# Reading a nanobody interface with a DUF2007 protein

Our starting design is a nanobody (VHH) that sits against a mostly helical face of its target, a DUF2007 domain-containing protein from an Armatimonadota bacterium.

Target sequence: MEEDVCGQGENLVVVFRAPDEFTANIVRGLLVGEDIPVVIESRQVAMYDGALTMGEGFWGNLVVPEQYAAAAKEIIRVYQEKQPIEPDD

Starting nanobody: DVQLVESGGGVVQPGGSLRLSCVASGYDFFLLEFGWYRQAPGKEREKVAHITFLDRTTYADSAKGRFTISRDESKNTVYLQMNSLRPEDTAAYYCRAYFNGMGLDYWGQGTLVTVSS

Backbone model:
Amino acid sequence: MEEDVCGQGENLVVVFRAPDEFTANIVRGLLVGEDIPVVIESRQVAMYDGALTMGEGFWGNLVVPEQYAAAAKEIIRVYQEKQPIEPDD
Amino acid sequence: DVQLVESGGGVVQPGGSLRLSCVASGYDFFLLEFGWYRQAPGKEREKVAHITFLDRTTYADSAKGRFTISRDESKNTVYLQMNSLRPEDTAAYYCRAYFNGMGLDYWGQGTLVTVSS
């Protein structure tokens, strides 16, 4: 993965909202494996919760430069389609 | 832990073909990236081929056009199809599985390929 994405003057786009750190690291690893520069913007629960009002435990965002957004979303879409069916148990 | 078991090596004449298989167990196969590496006597281990989550493939210059990496999720198996084999392809071939997101990095025990008349 390239260091930082700065210096290109590009907008960073959120491509995935991770419910927890484990999922964030999985998706980041998939993006890195496809040579997509990605940064995790972790949103600590205490910082923006009122945790009870969110309910789902929104952990953080994965962001990429705009030029990679389409490729990143395709990777994420394939990942979600290949997930074992375990939405609730 | 992930276990990788290679098979399909053997002795073949120049110009011949072999297909190597690497069966992976012990982890969700679809998340892993896979590579084939080889090590000839007295040389360092070198990457031959790599396949990503989306089945994007890359090859060493020495393998391009002759070798094809592929995988079959339903069998938890990664393949290396080797065509137009040359004596310089003689080596031990190793399967590697890894996943950047979790820092996982695993190697098989290898399978020997000998190309000679």
């Amino acid at each position: 993965m390239e260091e930082d994405v700065c210096g290109q003057g590009e907008n960073l786009v959120v491509v995935f909202r991770a419910p927890d750190e484990f999922t964030a690291n999985i998706v980041r690893g998939l993006l890195v494996g496809e040579d997509i520069p990605v940064v995790i913007e972790s949103r600590q629960v205490a910082m923006y919760d009122g945790a009870l009002t969110m309910g789902e435990g929104f952990w953080g965002n994965l962001v990429v430069p705009e030029q990679y957004a389409a490729a990143a979303k395709e990777i994420i879409r394939v990942y979600q389609e290949k997930q074992p069916i375990e939405p609730d148990d | 832990d992930v276990q990788l078991v290679e098979s399909g090596g053997g002795v073949v004449q120049p110009g011949g073909s072999l297909r190597l298989s690497c069966v992976a167990s012990g982890y969700d196969f679809f998340l892993l990236e896979f590579g084939w590496y080889r090590q000839a006597p007295g040389k360092e281990r070198e990457k031959v081929a790599h396949i990503t989550f989306l089945d994007r493939t890359t090859y060493a210059d020495s393998a391009k056009g002759r070798f094809t990496i592929s995988r079959d999720e339903s069998k938890n198996t990664v393949y290396l199809q080797m065509n137009s084999l040359r004596p310089e392809d003689t080596a031990a071939y190793y399967c590697r599985a890894y996943f950047n997101g979790m820092g996982l990095d695993y190697w098989g025990q290898g399978t020997l390929v000998t190309v000679s008349s």

Every structure here is a computer model, and every binding effect is predicted from those models, not measured. Numbering runs sequentially along each chain, without an antibody scheme.

In the binder's CDR2, Phe53 and Leu54 cover a hydrophobic patch of target Leu30, Ile75, Val78 and Tyr79, while Thr52, Arg56 and the loop backbone hold target Glu34. CDR1 lies against target Leu30, Gly33, Tyr79, Lys82 and Pro84, and CDR3 follows the target from Phe22 to Val32. Framework Glu73 forms a salt bridge with target Lys82.

Each trial modifies the best design so far, the parent, which is replaced only when a variant improves on it.

## Trial 1: L31I

Binder Leu31 touches target Leu30 and Tyr79. Which should bind more strongly, the L31I variant or the parent?

Result: The variant is predicted to be stronger and becomes the parent. Ile31 touches the same residues, so branching nearer the backbone may simply fit better.

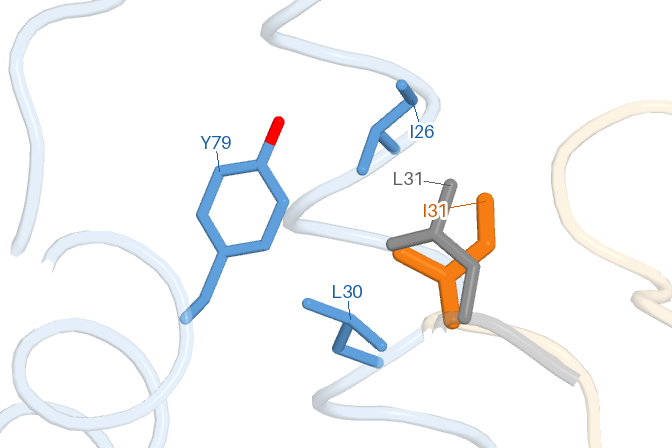
L31I beside target Ile26, Leu30 and Tyr79, with the old side chain gray, the new one orange and target residues blue. Dashes in these pictures mark polar contacts in a single prediction; the text goes by what most predictions agree on, which may be fewer bonds.

## Trial 2: L54V, F99R, G101A

Binder Leu54 contacts target Glu34, Ile75 and Val78. In CDR3, Phe99 covers target Ile26, Gly29 and Leu30, and Gly101 grazes that helix. What are L54V, F99R and G101A likely to do to binding?

Result: They are predicted to diminish it. Val54 reaches only Glu34, Arg99 and Ala101 make no lasting contact, and binder Met102 leaves target Phe22. Lost hydrophobic packing is a likely cause, though no single substitution can be blamed.

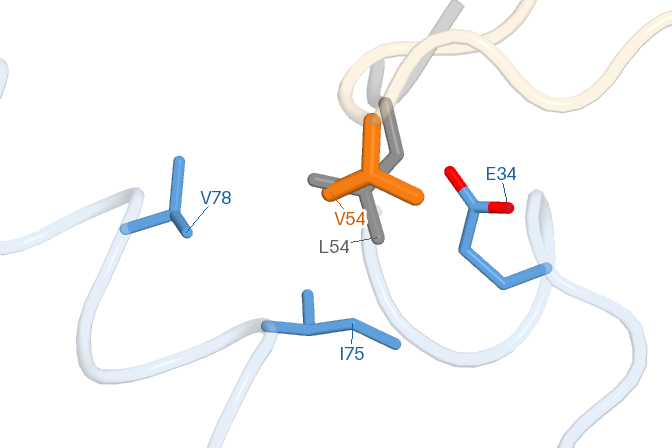
L54V with target Glu34, Ile75 and Val78.

## Trial 3: F29P, L54V, R56H

Binder Phe29 has no stable partner, while Leu54 bonds through its backbone to target Glu34. Binder Arg56 forms salt bridges with target Glu34 and Asp35 and hydrogen-bonds to the Gly33 backbone. Is there any binding penalty from F29P, L54V and R56H?

Result: Yes, a penalty is predicted. Pro29 stays disengaged, and His56 hydrogen-bonds to Glu34 but forms neither salt bridge. Val54 still touches target Ile75 and Val78, yet both it and binder Phe53 lose their backbone bonds to Glu34. The thinner polar network probably accounts for the cost.

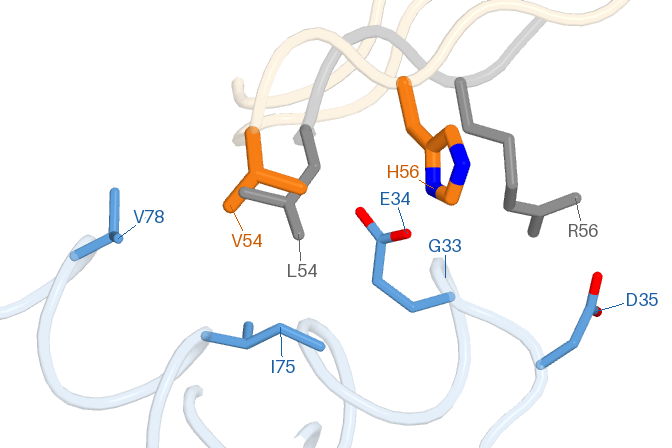
L54V and R56H with target Gly33, Glu34, Asp35, Ile75 and Val78.

## Trial 4: I31L, R56H, G101N

Binder Ile31 meets target Leu30 and Tyr79, binder Arg56 pairs with target Glu34 and Asp35, and binder Gly101 skims target Asn25, Arg28 and Gly29. How do I31L, R56H and G101N together rank against the parent?

Result: The parent is predicted to bind more strongly. The variant cannot be placed reliably, so contacts offer no explanation, although I31L does undo the earlier gain.

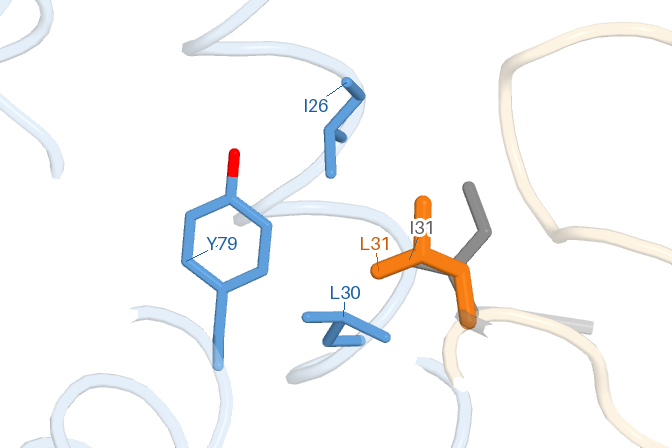
I31L with target Ile26, Leu30 and Tyr79.

## Trial 5: F99H, M102L

In CDR3, Phe99 rests on target Ile26, Gly29 and Leu30, and Met102 on target Phe22 and Ile26. What should F99H and M102L do to binding?

Result: They are expected to enhance it, and both are carried forward. His99 gives up Leu30 but gains a hydrogen bond to the Ile26 backbone, while Leu102 adds target Asn25 to the existing contacts. The polar ring, the broader leucine packing or both could be responsible.

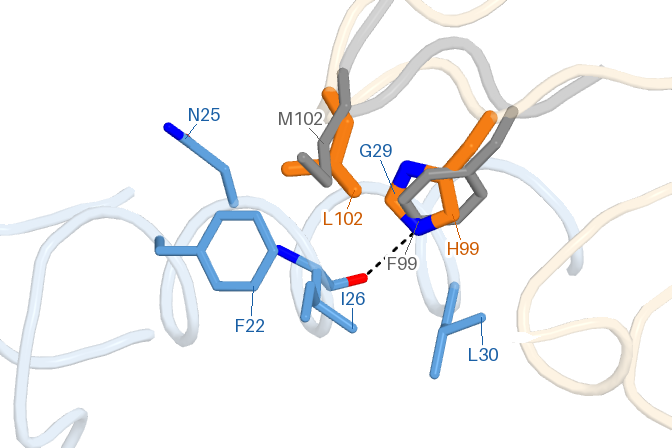
F99H and M102L with target Phe22, Asn25, Ile26, Gly29 and Leu30.

## Trial 6: I31T

In this parent, binder Ile31 leans on target Tyr79. Does I31T carry a binding penalty?

Result: Yes, a large one is predicted. Thr31 still touches Tyr79, and binder Phe30 even gains target Gln83, so the contacts do not explain it. Perhaps a smaller side chain bearing a hydroxyl suits this hydrophobic spot poorly.

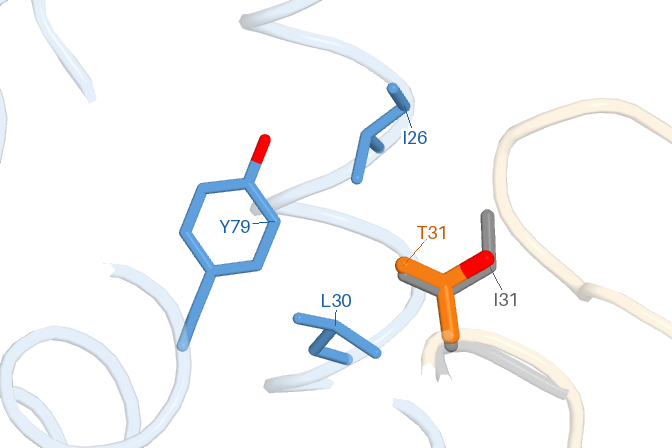
I31T with target Ile26, Leu30 and Tyr79.

## Trial 7: E33Q, L54M, N100A

Binder Glu33 touches target Gly33, binder Leu54 spans target Glu34, Ile75 and Val78, and binder Asn100 meets target Val32. Which should bind more strongly, the parent or a variant with E33Q, L54M and N100A?

Result: The variant is computed to be stronger and becomes the parent. Gln33 and Met54 keep the same partners, while Ala100 loses Val32. Removing a negative charge near target Glu34 and Asp35 may help, as may methionine's flexibility, but neither effect is isolated.

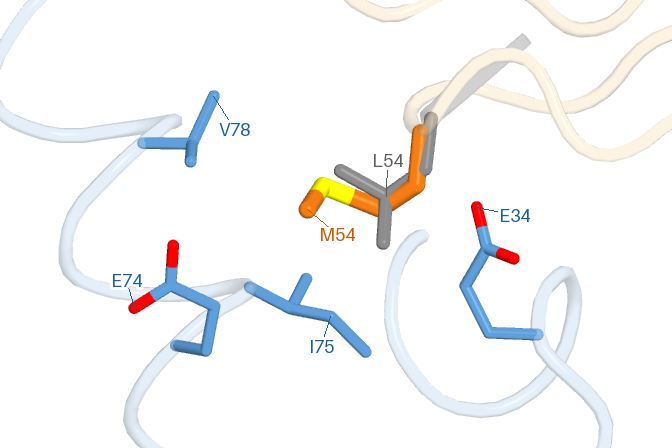
L54M with target Glu34, Glu74, Ile75 and Val78.

## Trial 8: Y98M

Binder Tyr98 makes no sustained contact with the target. What is Y98M likely to do to binding?

Result: Next to nothing is predicted, so the parent stays. Met98 is equally unengaged, which probably explains the tolerance.

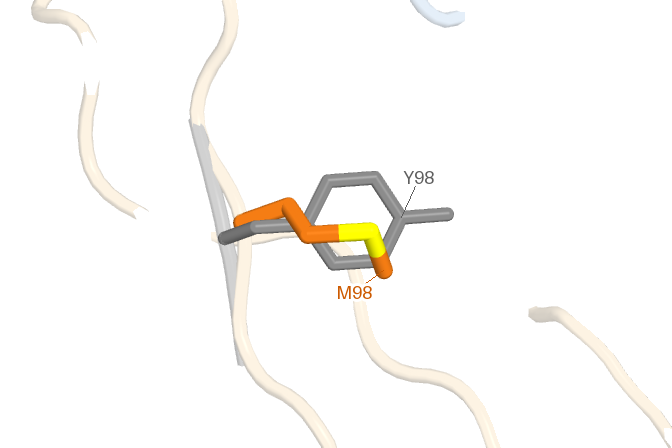
Y98M, with no target residue near enough to draw.

## Trial 9: F53Y

Binder Phe53 nestles among target Leu30, Ile75, Val78 and Tyr79, its backbone bonded to target Glu34. Is there a binding penalty from F53Y?

Result: Yes, the predicted penalty is severe. Tyr53 keeps Leu30 and the backbone bond, but trades Ile75, Val78 and Tyr79 for target Gly33, Glu34 and a hydrogen bond to the Gly29 backbone. The hydroxyl is probably costly to bury in the hydrophobic patch.

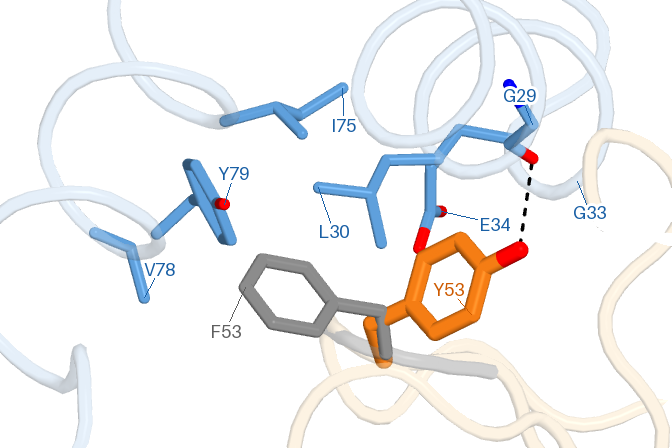
F53Y with target Gly29, Leu30, Gly33, Glu34, Ile75, Val78 and Tyr79.

## Trial 10: T52K

Binder Thr52 sits against target Glu34 and hydrogen-bonds to it. How does T52K rank against the parent?

Result: The parent is predicted to bind far more strongly. Lys52 gains a salt bridge to target Asp35 and a bond to the Gly33 backbone, but loses the Glu34 hydrogen bond. Complementary charge on a long, flexible chain apparently cannot replace threonine's compact fit.

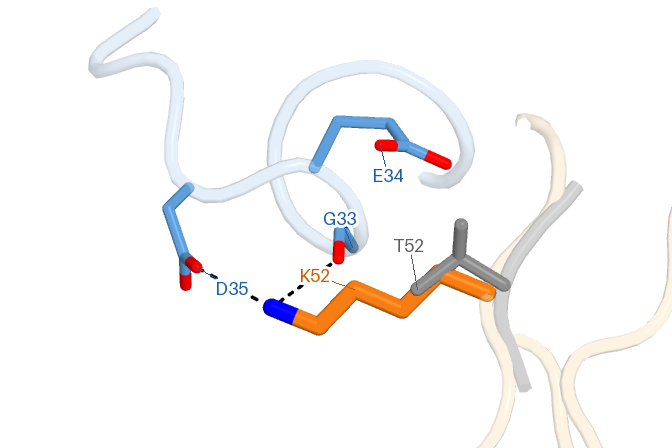
T52K with target Gly33, Glu34 and Asp35.

## Trial 11: Y27N, F30M

In CDR1, Tyr27 has no regular partner, while Phe30 lies along target Tyr79, Lys82 and Gln83. What are Y27N and F30M likely to do?

Result: Predicted binding is about the same, and neither is kept. Asn27 remains uninvolved, and Met30 retains Tyr79 and Lys82, suggesting that this position can manage without a ring.

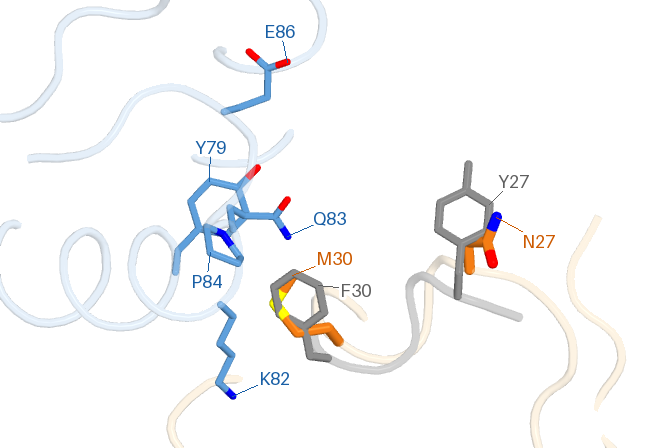
F30M and Y27N with target Tyr79, Lys82, Gln83, Pro84 and Glu86.

## Trial 12: T52V, F53Y

Binder Thr52 hydrogen-bonds to target Glu34, and binder Phe53 covers the hydrophobic patch. Do T52V and F53Y cost any binding?

Result: Yes, a heavy cost is predicted, and no dependable bound arrangement emerges. F53Y was already damaging alone, and valine's lack of a hydroxyl for Glu34 may add to the problem.

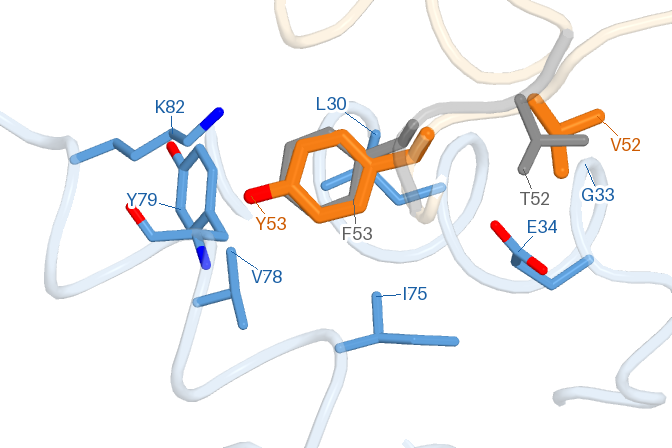
F53Y and T52V with target Leu30, Glu34, Ile75, Val78 and Tyr79.

## Trial 13: Y27M, I31A, F53Y

Binder Tyr27 lacks a lasting contact, binder Ile31 now touches target Ile26 and Tyr79, and binder Phe53 occupies the hydrophobic patch. With Y27M, I31A and F53Y, should variant or parent bind more strongly?

Result: The parent, by a wide predicted margin. Met27 finds no partner, Ala31 merely brushes target Leu30, and binder Leu102 loses target Asn25. Tyr53 bonds to the backbone of target Tyr79 but again loses Ile75. Poorer packing at positions 31 and 53 is a plausible cause.

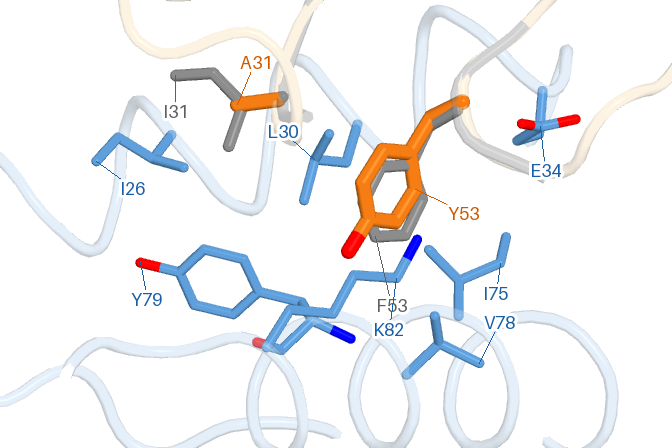
F53Y and I31A with target Ile26, Leu30, Glu34, Ile75, Val78 and Tyr79.

## Trial 14: Y27W, L102F

Binder Tyr27 is still unengaged, while binder Leu102 contacts target Phe22, Asn25 and Ile26. What would Y27W and L102F do to binding?

Result: They are expected to diminish it. Trp27 makes no stable contact and Phe102 keeps the same partners. Binder Ala100 even gains target Val32, and binder Gly101 a backbone bond to target Arg28. The contacts leave this loss unexplained.

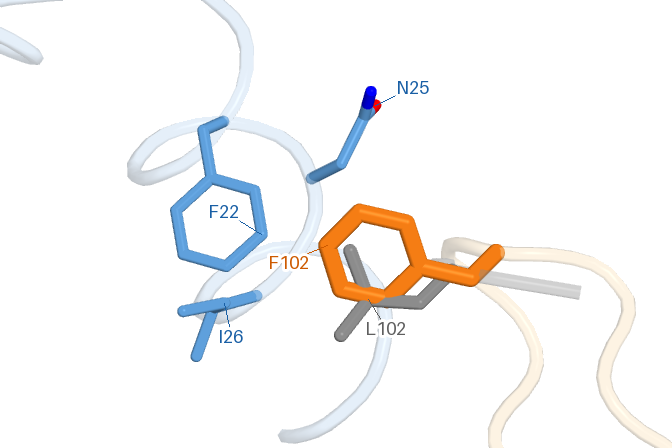
L102F with target Phe22, Asn25 and Ile26.

## Trial 15: F30Y, H99W, G101N

Binder Phe30 touches target Tyr79, Lys82 and Gln83. In CDR3, His99 engages target Ile26 and Gly29, and Gly101 skims the same helix. Is there a penalty from F30Y, H99W and G101N?

Result: Yes, predicted binding falls sharply. Tyr30 loses Gln83, and Trp99 touches only Ile26, without histidine's hydrogen bond. Asn101 bonds to target Arg28, but binder Leu102 loses all its packing. The added bulk may lever CDR3 away from the helix.

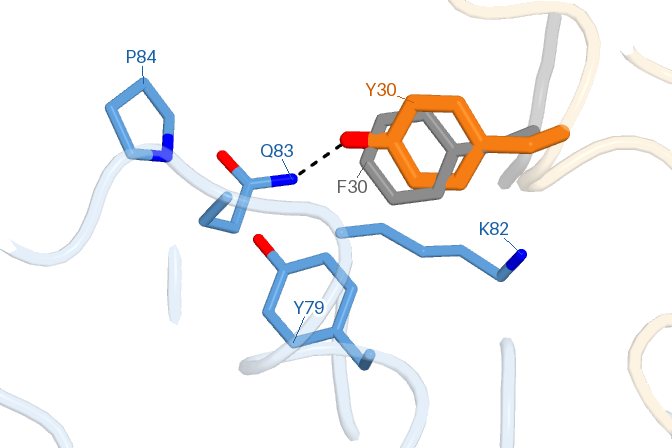
F30Y with target Tyr79, Lys82, Gln83 and Pro84.

## Trial 16: F53M, H99D

Binder Phe53 sits in the hydrophobic patch, and binder His99 bonds to the backbone of target Ile26. Where do F53M and H99D together rank against the parent?

Result: Far below it in predicted binding, with no trustworthy placement to inspect. Methionine lacks the ring's broad face, and charged aspartate cannot donate a hydrogen bond, so either could contribute.

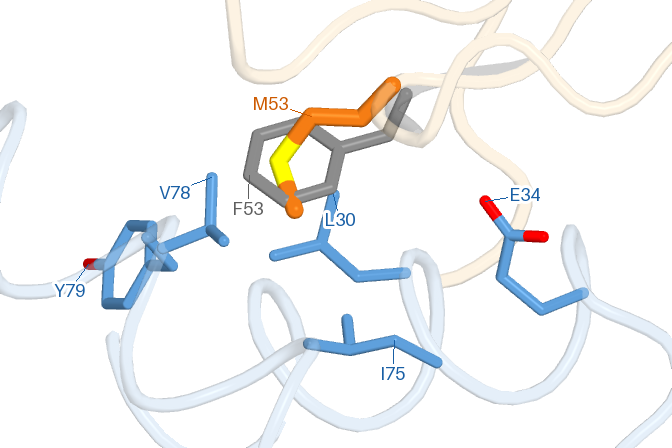
F53M with target Leu30, Glu34, Ile75, Val78 and Tyr79.

## Trial 17: I31Q, R56T, G101Q

Binder Ile31 meets target Ile26 and Tyr79, binder Arg56 pairs with target Glu34 and Asp35, and binder Gly101 makes only glancing contact. What are I31Q, R56T and G101Q likely to do?

Result: They are predicted to weaken binding greatly, and the variant's position on the target is uncertain. Polarity at position 31 and the missing positive charge at 56 are reasonable suspects.

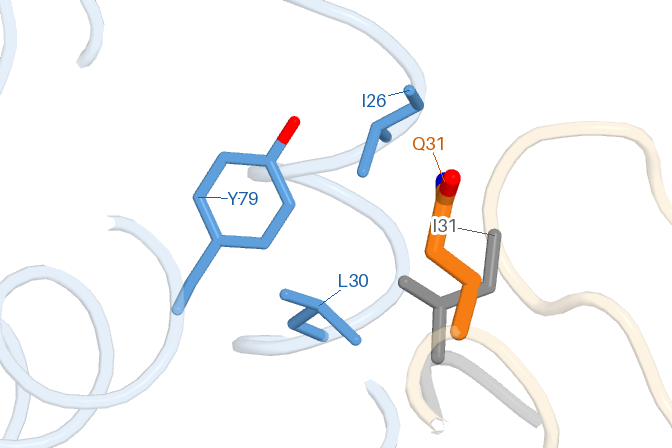
I31Q, overlaid on the parent's pose, with target Ile26, Leu30 and Tyr79.

## Trial 18: F53I, H99I

Binder Phe53 reaches target Leu30, Ile75, Val78 and Tyr79, while binder His99 meets target Ile26 and Gly29. Is there any binding cost to F53I and H99I?

Result: Yes, a large one is computed. Ile53 retains only Leu30, Ile99 disengages, and binder Leu102 loses target Asn25. New contacts from binder Asp28 to target Pro84 and from binder Arg56 to target Glu34 do not compensate. Isoleucine seems unable to reproduce either ring's fit.

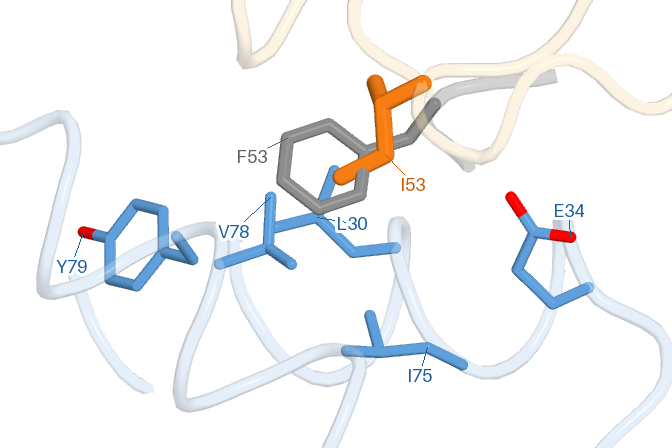
F53I with target Leu30, Glu34, Ile75, Val78 and Tyr79.

## Trial 19: L32F

Binder Leu32 has no persistent target contact. Which should bind more strongly, the L32F variant or the parent?

Result: Neither; they are predicted to be about equivalent, and the parent stays. Phe32 also lacks a partner. Binder Ile31 loses target Tyr79, while binder Arg71 no longer sits near the like-charged target Lys82, changes that may offset each other.

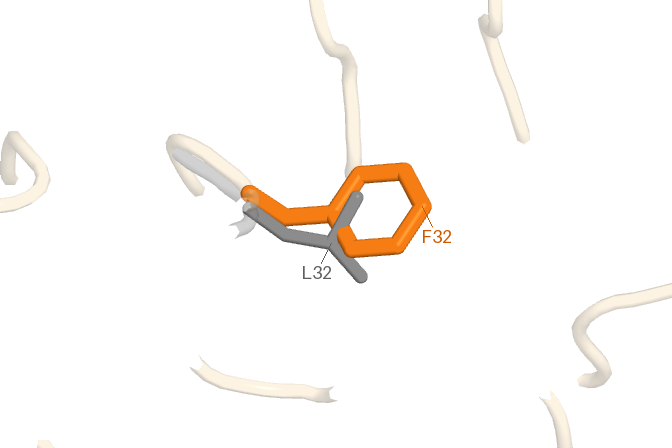
L32F, with no target residue near enough to draw.

## The final design and what this target wants

The best design overall comes from trial 7 and carries L31I, E33Q, L54M, F99H, N100A and M102L. It is predicted to bind far better than the start, with moderate confidence in the modelled interface.

Final nanobody: DVQLVESGGGVVQPGGSLRLSCVASGYDFFILQFGWYRQAPGKEREKVAHITFMDRTTYADSAKGRFTISRDESKNTVYLQMNSLRPEDTAAYYCRAYHAGLGLDYWGQGTLVTVSS

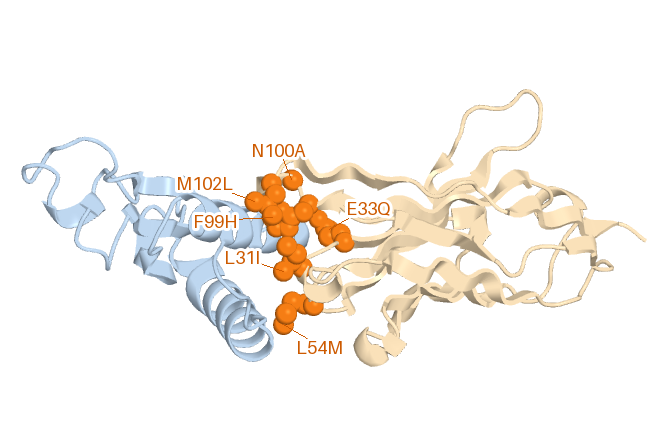
The final complex, with the target pale blue, the binder pale orange and side chains that differ from the start as orange spheres.

The predictions favor a binder whose CDR2 covers the hydrophobic patch while holding the adjacent acidic residues. That means phenylalanine at 53 against target Leu30, Ile75, Val78 and Tyr79, with methionine or leucine beside it at 54. It also means a compact hydrogen-bonding threonine at 52 for target Glu34, and arginine at 56 to pair with both Glu34 and Asp35.

Around this core, they favor isoleucine at binder position 31, a sizeable nonpolar residue at 30, and the combination of His99 and Leu102 along the target helix bearing Phe22 and Ile26. Binder Gln33 and Ala100 are supported only as a group with Met54. Binder positions 27, 32 and 98 make no lasting contact, and each tolerates at least one replacement.

The predictions argue against tyrosine at 53, threonine at 31 and lysine at 52, each very costly alone. Combined substitutions also caution against valine at 54, aliphatic residues at 53, removing Arg56 and adding bulk to CDR3. On this surface, a new hydrogen bond or salt bridge is not expected to make up for disturbing the central packing or the hold on target Glu34.